# An antibody interface on staphylococcal ComK

The target was ComK, a competence protein from Staphylococcus, shown as a sequence that may cover only one domain.

Target sequence: MLKIVIYYLEQFNKSYTQQLKLAKRLLSINKLVPIYISKDIILFPIKHQRAPIQIYFNAQRIIGLTSSQNKTIIIFDNSVQCIVDEPYILVYKKWQESILLAYLINKTTSFH

The binder was an antibody Fv, numbered sequentially along each chain.

Starting design: VH: QVQLVQSGAEVKKPGSSVKVSCKASGYTFTSDSINWVRQAPGQGLEWMGRVIPKYGYTDYAEKFKKRVTITADKSTSTAYMELSSLRSEDTAVYYCARLNDETLGFDYWGQGTLVTVSS VL: EIVLTQSPDFQSVTPKEKVTITCSANSAVGNIYWYQQKPDQSPKLWVHGDNKLESGVPSRFSGSGSGTDFTLTINSLEAEDAATYYCHHNHPFPSTFGGGTKVEIK

Structure prediction before any mutation:
């Protein structure tokens, strides 16, 4: 999974290390850090760093989040749904941080 | 104790603007959004928009997007909602409310500010 | 935009009887929140996360439901419960409220 994220960043002439530092600074967070690739692609992780597999979601493709007991249903703009074994509040916060990251990056670049 | 205290009632003429303040105390006024909700006489609650004070990030309901400006002043822990081009149908009580970052509910509300728009 | 439809608009209920308020969304939402509002007062958060009572809310209140259909129940109505109740969601954007349900003592 991480190799695919690095590959996409390189296609946009960006480095993982630089995008990680940028997001940490702009959002003042240290864990589960979203990665800005482009205005249309902002990837956020939801699994704890010790999880055996990390999955990234593109925040720009999410149109709905629904709570289902202790799990979250993520609804994408193509009507595909993904069920994740993470609490709704956590998934919502990471999605919101991703949207804020795009806002903060576009705010600084819009002056140019 | 968390408290949101709003500015006093206002009487406005059509076409003018109103700016309502919401002073927060009893918590760290940075990451929890301040939301603005209005209620016309005898009517339900209508969400207008929000600000996240730490970032100055705003979202507006489409209905108000061209007429509302929501801001926050971190140095005074105060949020503001300005509504321009007032019409008689804008007569309402305007509330500020804090979104709790852990539950995502509006857990604390200001006392409300009556804005009356009349010719 | 999500439309939350509350039913009924109004209930007049004999004390000690059960009150049921429904909130239906036109498509799936995240969590539902319930607010109690008495005349000339600000709304108060009553239930969060669909079914979790706020501190100080009597145990005769309960919330239930998921997805598109949600219910607020008062098992045994007390005089102090006469109020208007609103359902609310924050996701998907924008945040919206139901039309409200006024509960009165018969």
């Amino acid at each position: 999974m991480l190799k695919i994220v690095i590959y996409y960043l390189e296609q946009f002439n960006k480095s993982y290390t630089q995008q990680l530092k940028l997001a940490k600074r702009l959002l003042s967070i240290n864990k589960l850090v979203p990665i800005y690739i482009s205005k249309d692609i902002i990837l956020f992780p939801i699994k704890h760093q010790r999880a055996p597999i990390q999955i990234y979601f593109n925040a720009q493709r999410i149109i709905g989040l629904t709570s289902s007991q202790n799990k979250t249903i993520i609804i994408f703009d193509n009507s595909v749904q993904c069920i994740v074994d993470e609490p709704y509040i956590l998934v919502y916060k990471k999605w919101q941080e991703s949207i804020l990251l795009a806002y903060l990056i576009n705010k600084t670049t819009s002056f140019h | 104790q968390v408290q949101l205290v709003q500015s006093g009632a206002e009487v406005k003429k059509p076409g003018s603007s109103v700016k309502v303040s919401c002073k927060a105390s009893g918590y760290t006024f940075t990451s929890d959004s301040i939301n603005w909700v209005r209620q016309a006489p005898g009517q339900g609650l209508e969400w207008m928009g929000r600000v996240i004070p730490k970032y100055g990030y705003t979202d507006y309901a489409e209905k108000f997007k061209k007429r509302v400006t929501i801001t926050a002043d971190k140095s005074t822990s105060t949020a503001y909602m300005e509504l321009s081009s007032l019409r008689s149908e804008d007569t309402a009580v305007y509330y500020c409310a804090r979104l709790n970052d852990e539950t995502l509910g509006f857990d604390y509300w200001g006392q409300g500010t009556l804005v009356t728009v009349s010719s | 935009e999500i439309v939350l439809t509350q039913s009924p608009d109004f209930q007049s209920v004999t004390p000690k009887e059960k009150v049921t308020i429904t909130c239906s969304a036109n498509s799936a939402v995240g969590n539902i929140y319930w607010y109690q509002q008495k005349p000339d007062q600000s709304p108060k958060l009553w239930v969060h996360g669909d079914n979790k009572l706020e501190s100080g809310v009597p145990s005769r209140f309960s919330g239930s439901g998921s997805g598109t259909d949600f219910t607020l129940t008062i098992n045994s109505l007390e005089a102090e419960d006469a109020a208007t109740y609103y359902c609310h969601h924050n996701h998907p954007f924008p945040s919206t409220f139901g039309g409200g349900t006024k509960v009165e003592i018969k």

The site on ComK comprised a helical face from Tyr88 to Lys107, a strand carrying Leu65 to Ser67, and a patch around Leu27. All structures and binding outcomes here were computed, and none was measured experimentally. Each candidate was compared with the parent sequence, the best design up to that point.

## The loops facing the strand and helices

The first candidate had leucine in place of light-chain Gly30 and phenylalanine in place of light-chain Pro92. Computed binding went down sharply. Gly30 had made a backbone-to-backbone hydrogen bond with ComK Leu65, while Pro92 only grazed ComK Ile63. No reliable pose emerged, so crowding by either larger side chain was only a possible explanation.

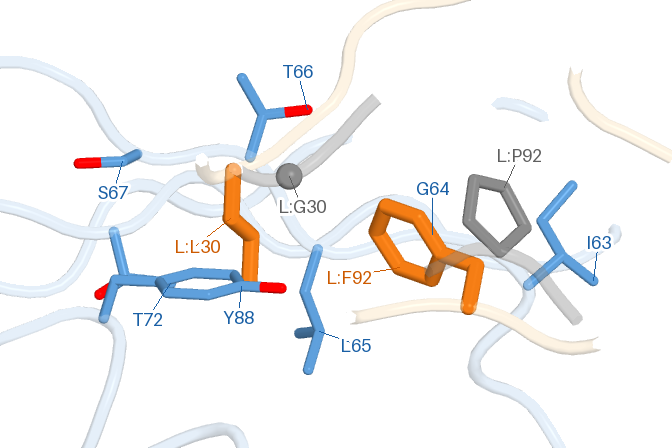
Light-chain Gly30 to leucine and Pro92 to phenylalanine, overlaid on the parent pose near ComK Ile63 and Leu65, with old side chains gray, new ones orange and target residues blue. Dashes in these pictures mark polar contacts in a single prediction; the text goes by what most predictions agree on, which may be fewer bonds.

With phenylalanine in place of heavy-chain Tyr55 and proline in place of heavy-chain Tyr57, the design ranked far worse. Tyr55 had hydrogen-bonded to the backbone of ComK Leu27 and rested on its Leu100 and Leu104; Tyr57 had covered ComK Leu100 and Tyr103. The pose became uncertain. Proline removes a ring's broad surface and constrains the backbone, but this pair could not separate the two changes.

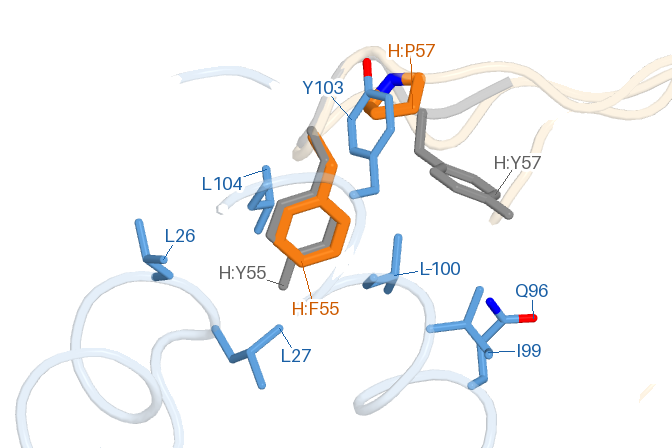
Heavy-chain Tyr55 to phenylalanine and Tyr57 to proline, overlaid on the parent pose beside ComK Leu27, Leu100, Tyr103 and Leu104.

Leucine in place of light-chain His91, on its own, sent computed binding steeply down. Histidine had lain against ComK Gly64, Leu65, Tyr92 and Trp95 and hydrogen-bonded to the Leu65 backbone. Leucine gave no dependable pose, perhaps because its branched shape fitted poorly where a flat ring had been.

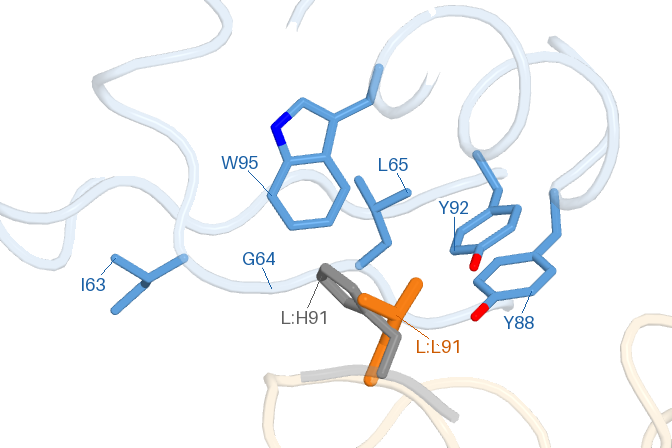
Light-chain His91 to leucine, near ComK Gly64, Leu65, Tyr92 and Trp95.

## The heavy chain along the helical face

Phenylalanine in place of heavy-chain Leu104, with threonine in place of light-chain Asn31, left the ranking about the same. Phenylalanine kept leucine's contacts with ComK Ile89 and Tyr92 and reached Lys93, while threonine met ComK Tyr88 as asparagine had. Heavy-chain Glu102 gained a salt bridge to ComK Lys93, but heavy-chain Arg50 lost its hydrogen bond to ComK Gln96. Gains and losses may have cancelled, and the parent sequence stayed.

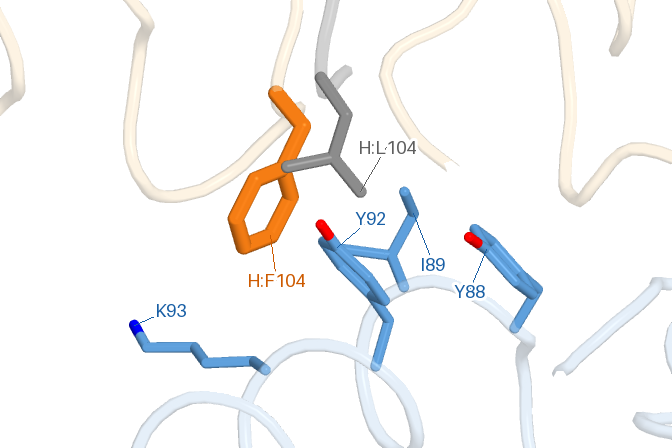
Heavy-chain Leu104 to phenylalanine, beside ComK Ile89, Tyr92 and Lys93.

Next came arginine in place of heavy-chain Gly56 and serine in place of heavy-chain Asp101. Computed binding held roughly level, and neither was kept. Both positions were marginal before and after, 56 brushing ComK Tyr103 and 101 brushing ComK Lys93. Again the Glu102 salt bridge appeared and the Arg50 hydrogen bond disappeared.

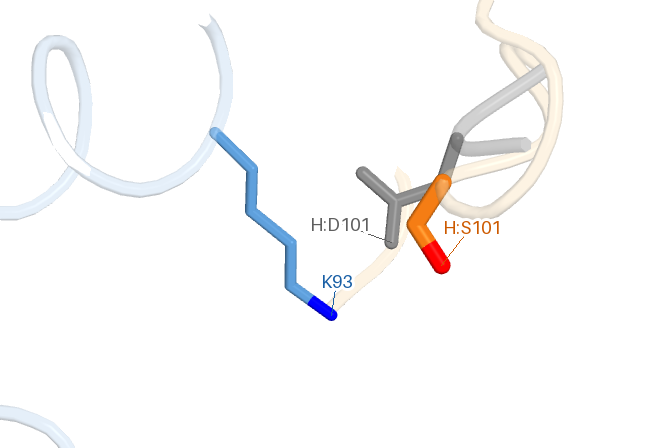
Heavy-chain Asp101 to serine, near ComK Lys93.

A candidate with alanine in place of heavy-chain Gly56 and glutamate in place of heavy-chain Leu104 ranked far worse. It could not be placed confidently. Since position 56 had accommodated arginine, suspicion fell on glutamate, which would bring a charge to the nonpolar surface of ComK Ile89 and Tyr92.

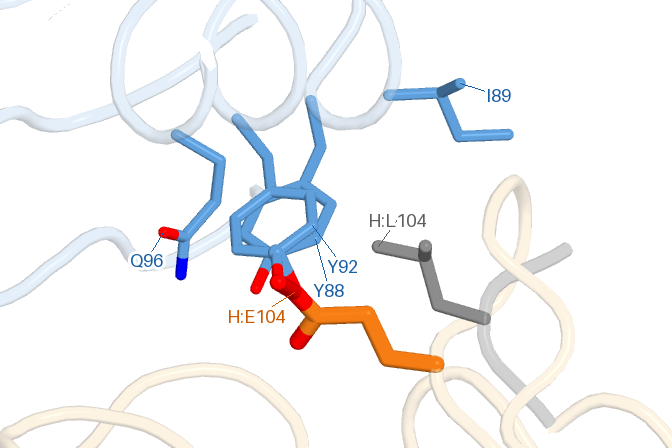
Heavy-chain Leu104 to glutamate, near ComK Ile89 and Tyr92.

Computed binding went down with lysine in place of heavy-chain Arg50 and valine in place of heavy-chain Ile52. Arg50 had bonded to ComK Gln96, Ile52 had lacked a steady contact, and the new pose was unreliable. That bond had already vanished twice without harm, so the contacts did not explain the decline.

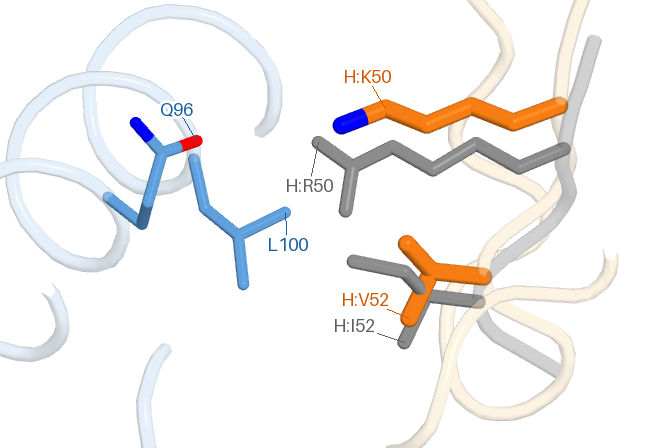
Heavy-chain Arg50 to lysine and Ile52 to valine, near ComK Gln96 and Leu100.

## Light-chain position 91 and the flanking loops

Methionine in place of light-chain His91 ranked better and entered the parent sequence. It retained the packing on ComK Gly64, Leu65, Tyr92 and Trp95 without histidine's hydrogen bond, and light-chain Asn31 gained a bond to ComK Ser67. A flexible, unbranched chain may have settled where leucine could not.

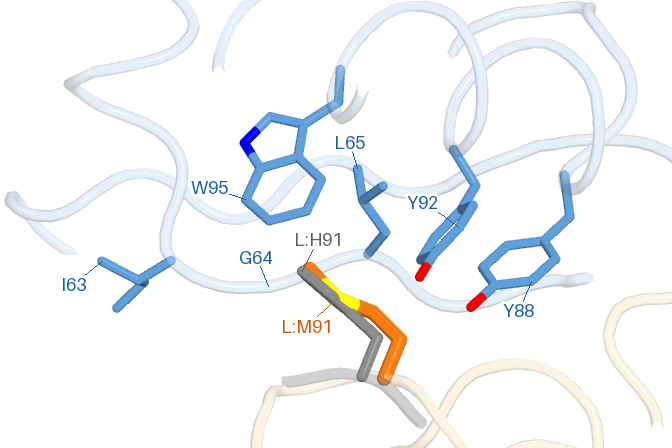
Light-chain His91 to methionine, among ComK Gly64, Leu65, Tyr92 and Trp95.

Aspartate in place of heavy-chain Tyr55, together with valine in place of light-chain Gly30, ranked far worse. No trustworthy pose remained. Tyr55 had covered ComK Leu100 and Leu104, an unpromising surface for a small charged group, and Gly30 had lain near the strand, where valine might be cramped. Either could have been responsible.

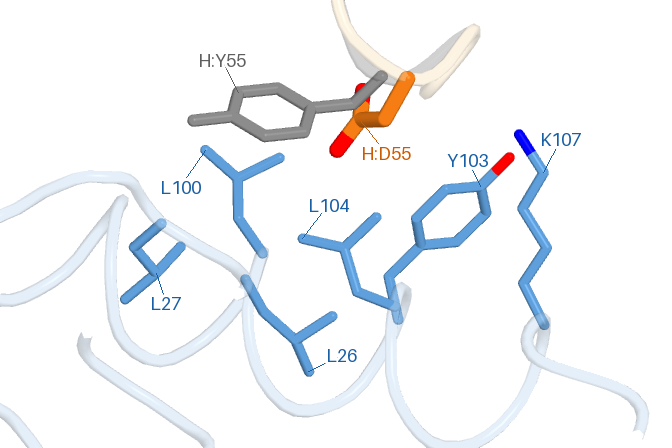
Heavy-chain Tyr55 to aspartate, overlaid on the parent pose near ComK Leu100, Leu104 and Lys107.

With tyrosine in place of light-chain Asn31 and aspartate in place of light-chain Met91, computed binding went up, and both were carried forward. Tyrosine gave up the hydrogen bond to ComK Ser67 but spread across Ser67, Tyr88 and Ile89. Aspartate lost contact with ComK Trp95 while hydrogen-bonding to its Tyr88 and the Leu65 backbone. Broader packing and new polar bonds could each have helped.

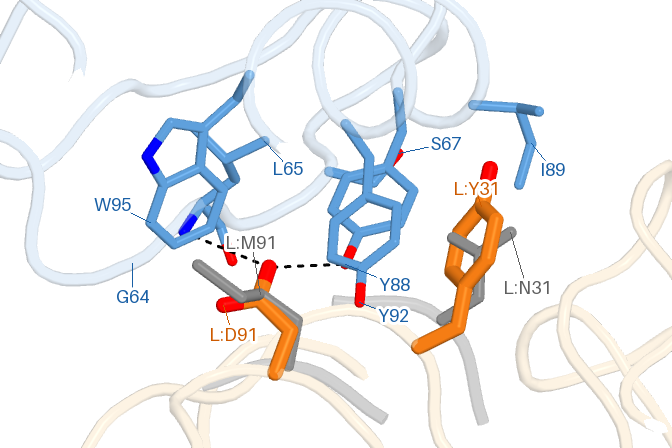
Light-chain Met91 to aspartate and Asn31 to tyrosine, beside ComK Leu65, Ser67, Tyr88 and Ile89.

Methionine in place of heavy-chain Tyr55 and valine in place of light-chain Asp91 brought computed binding far down. The antibody adopted a different pose: methionine had no stable contact, and valine lay against ComK Leu26, Leu104, Ile105 and Thr108. Changing anchors on both chains may have released the original arrangement.

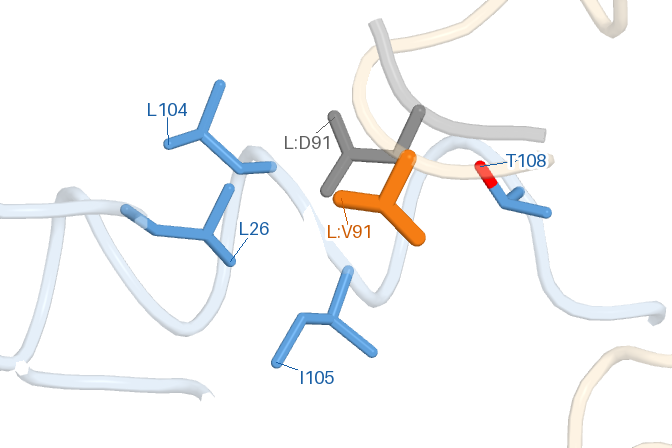
Light-chain Asp91 to valine, with the old binder overlaid on the new pose near ComK Leu26, Leu104, Ile105 and Thr108.

The candidate with threonine in place of light-chain Asp91 and serine in place of light-chain Pro94 ranked better, becoming the parent sequence. Aspartate's contacts gave way to a hydrogen bond from the backbone at 91 to ComK Tyr92, and position 94 still made no steady contact. Light-chain Pro92 now nestled against ComK Tyr92, Trp95 and Gln96, suggesting that one or both changes had reseated the loop.

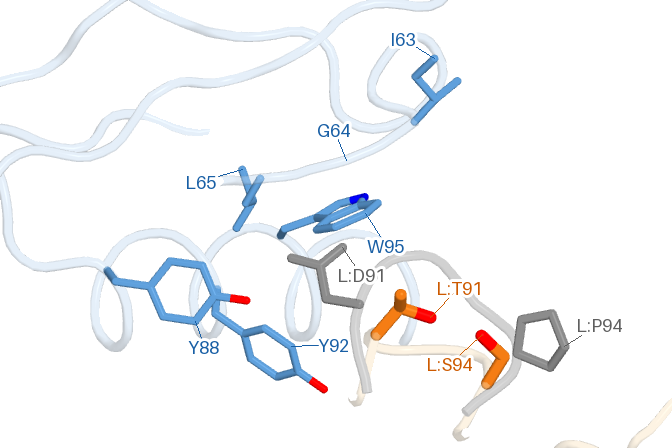
Light-chain Asp91 to threonine and Pro94 to serine, with ComK Leu65, Tyr88, Tyr92 and Trp95.

## The contacts around Ile89 and Leu100 of ComK

Threonine in place of heavy-chain Tyr57, with lysine in place of light-chain Gly30, ranked far worse. Threonine still touched ComK Leu100 and Tyr103 but missed Ile99. Lysine reached ComK Thr66, Ser67 and Tyr88, bonding to Ser67, but glycine's backbone bond to Leu65 was gone. Heavy-chain Gly56 also lost a backbone bond to ComK Tyr103. The new contacts apparently could not compensate.

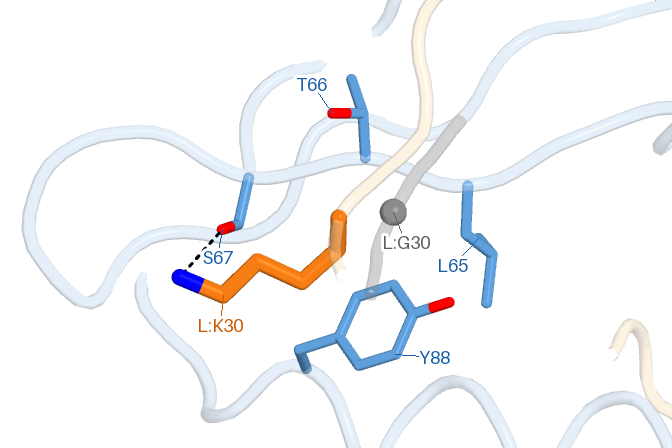
Light-chain Gly30 to lysine, beside ComK Leu65, Thr66, Ser67 and Tyr88.

Computed binding went down heavily with tyrosine in place of heavy-chain Leu104. The ring still met ComK Ile89 and Tyr92, but heavy-chain Asp101 lost a salt bridge to ComK Lys93, and light-chain Pro92 and Phe93 left ComK Ile99. Phenylalanine had been tolerated in an earlier background, so the hydroxyl or a tighter surrounding fit may have been the obstacle.

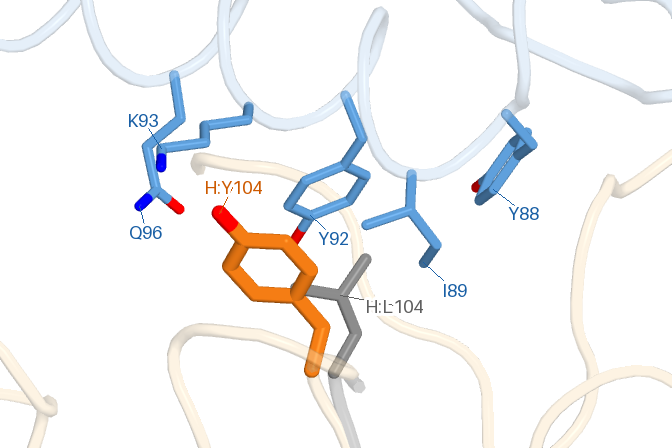
Heavy-chain Leu104 to tyrosine, near ComK Ile89, Tyr92 and Lys93.

Phenylalanine in place of heavy-chain Tyr55, this time alone, ranked about the same and was not adopted. The hydrogen bond to ComK Leu27 disappeared, while packing on ComK Leu100 and Leu104 and a backbone bond to Lys107 persisted. The ring therefore seemed to matter more than its hydroxyl, which pointed to proline at 57 as the likelier problem earlier.

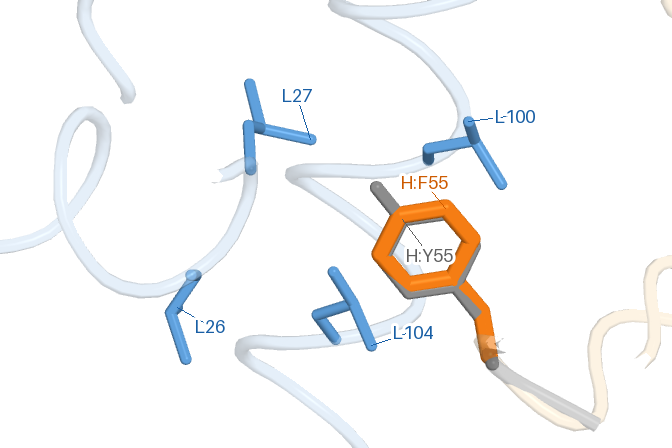
Heavy-chain Tyr55 to phenylalanine, beside ComK Leu27, Leu100 and Leu104.

Serine in place of heavy-chain Gly56 and arginine in place of heavy-chain Leu104 ranked far worse. Serine preserved the backbone bond to ComK Tyr103, and arginine kept leucine's partners while bonding to ComK Gln96. However, heavy-chain Ile52 and Tyr57 and light-chain Tyr31 lost packing on ComK Leu100, Ile99 and Ile89, respectively. The long charged side chain may have disturbed the fit, although it was not tested alone.

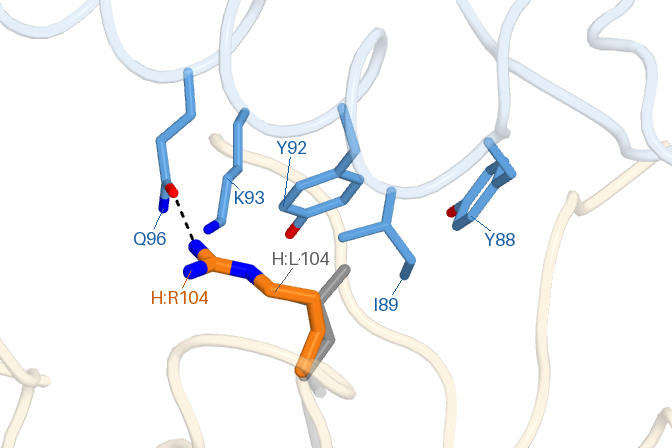
Heavy-chain Leu104 to arginine, near ComK Ile89, Tyr92 and Gln96.

## The whole interface

The best design carried light-chain Tyr31, Thr91 and Ser94, with the heavy chain unchanged. It ranked far better than the start, and its predicted interface was confident.

Final design: VH: QVQLVQSGAEVKKPGSSVKVSCKASGYTFTSDSINWVRQAPGQGLEWMGRVIPKYGYTDYAEKFKKRVTITADKSTSTAYMELSSLRSEDTAVYYCARLNDETLGFDYWGQGTLVTVSS VL: EIVLTQSPDFQSVTPKEKVTITCSANSAVGYIYWYQQKPDQSPKLWVHGDNKLESGVPSRFSGSGSGTDFTLTINSLEAEDAATYYCHHNTPFSSTFGGGTKVEIK

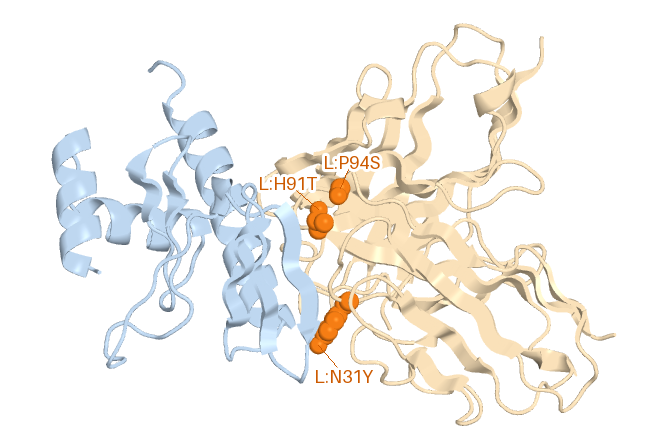
The final complex, with ComK pale blue, the antibody pale orange and side chains differing from the start as orange spheres.

On the heavy chain, the predictions favored an aromatic ring at 55 over ComK Leu100 and Leu104, tyrosine at 57 across ComK Ile99, Leu100 and Tyr103, and a nonpolar residue at 104, such as leucine, against ComK Ile89 and Tyr92. Asp101 added a salt bridge to ComK Lys93.

On the light chain, they favored glycine at 30 for backbone pairing with ComK Leu65, tyrosine at 31 over ComK Tyr88 and Ile89, and Thr91 with Ser94, in a loop that laid Pro92 and Phe93 against ComK Trp95 and Ile99. Position 91 accepted both polar and nonpolar residues, so shape and context appeared more important than polarity.

The predictions disfavored leucine at light-chain 91 and tyrosine at heavy-chain 104. Less certainly, because these changes came in pairs, they argued against charge at heavy-chain 104, losing the rings at heavy-chain 55 or 57, valine at light-chain 91, and enlarging light-chain Gly30.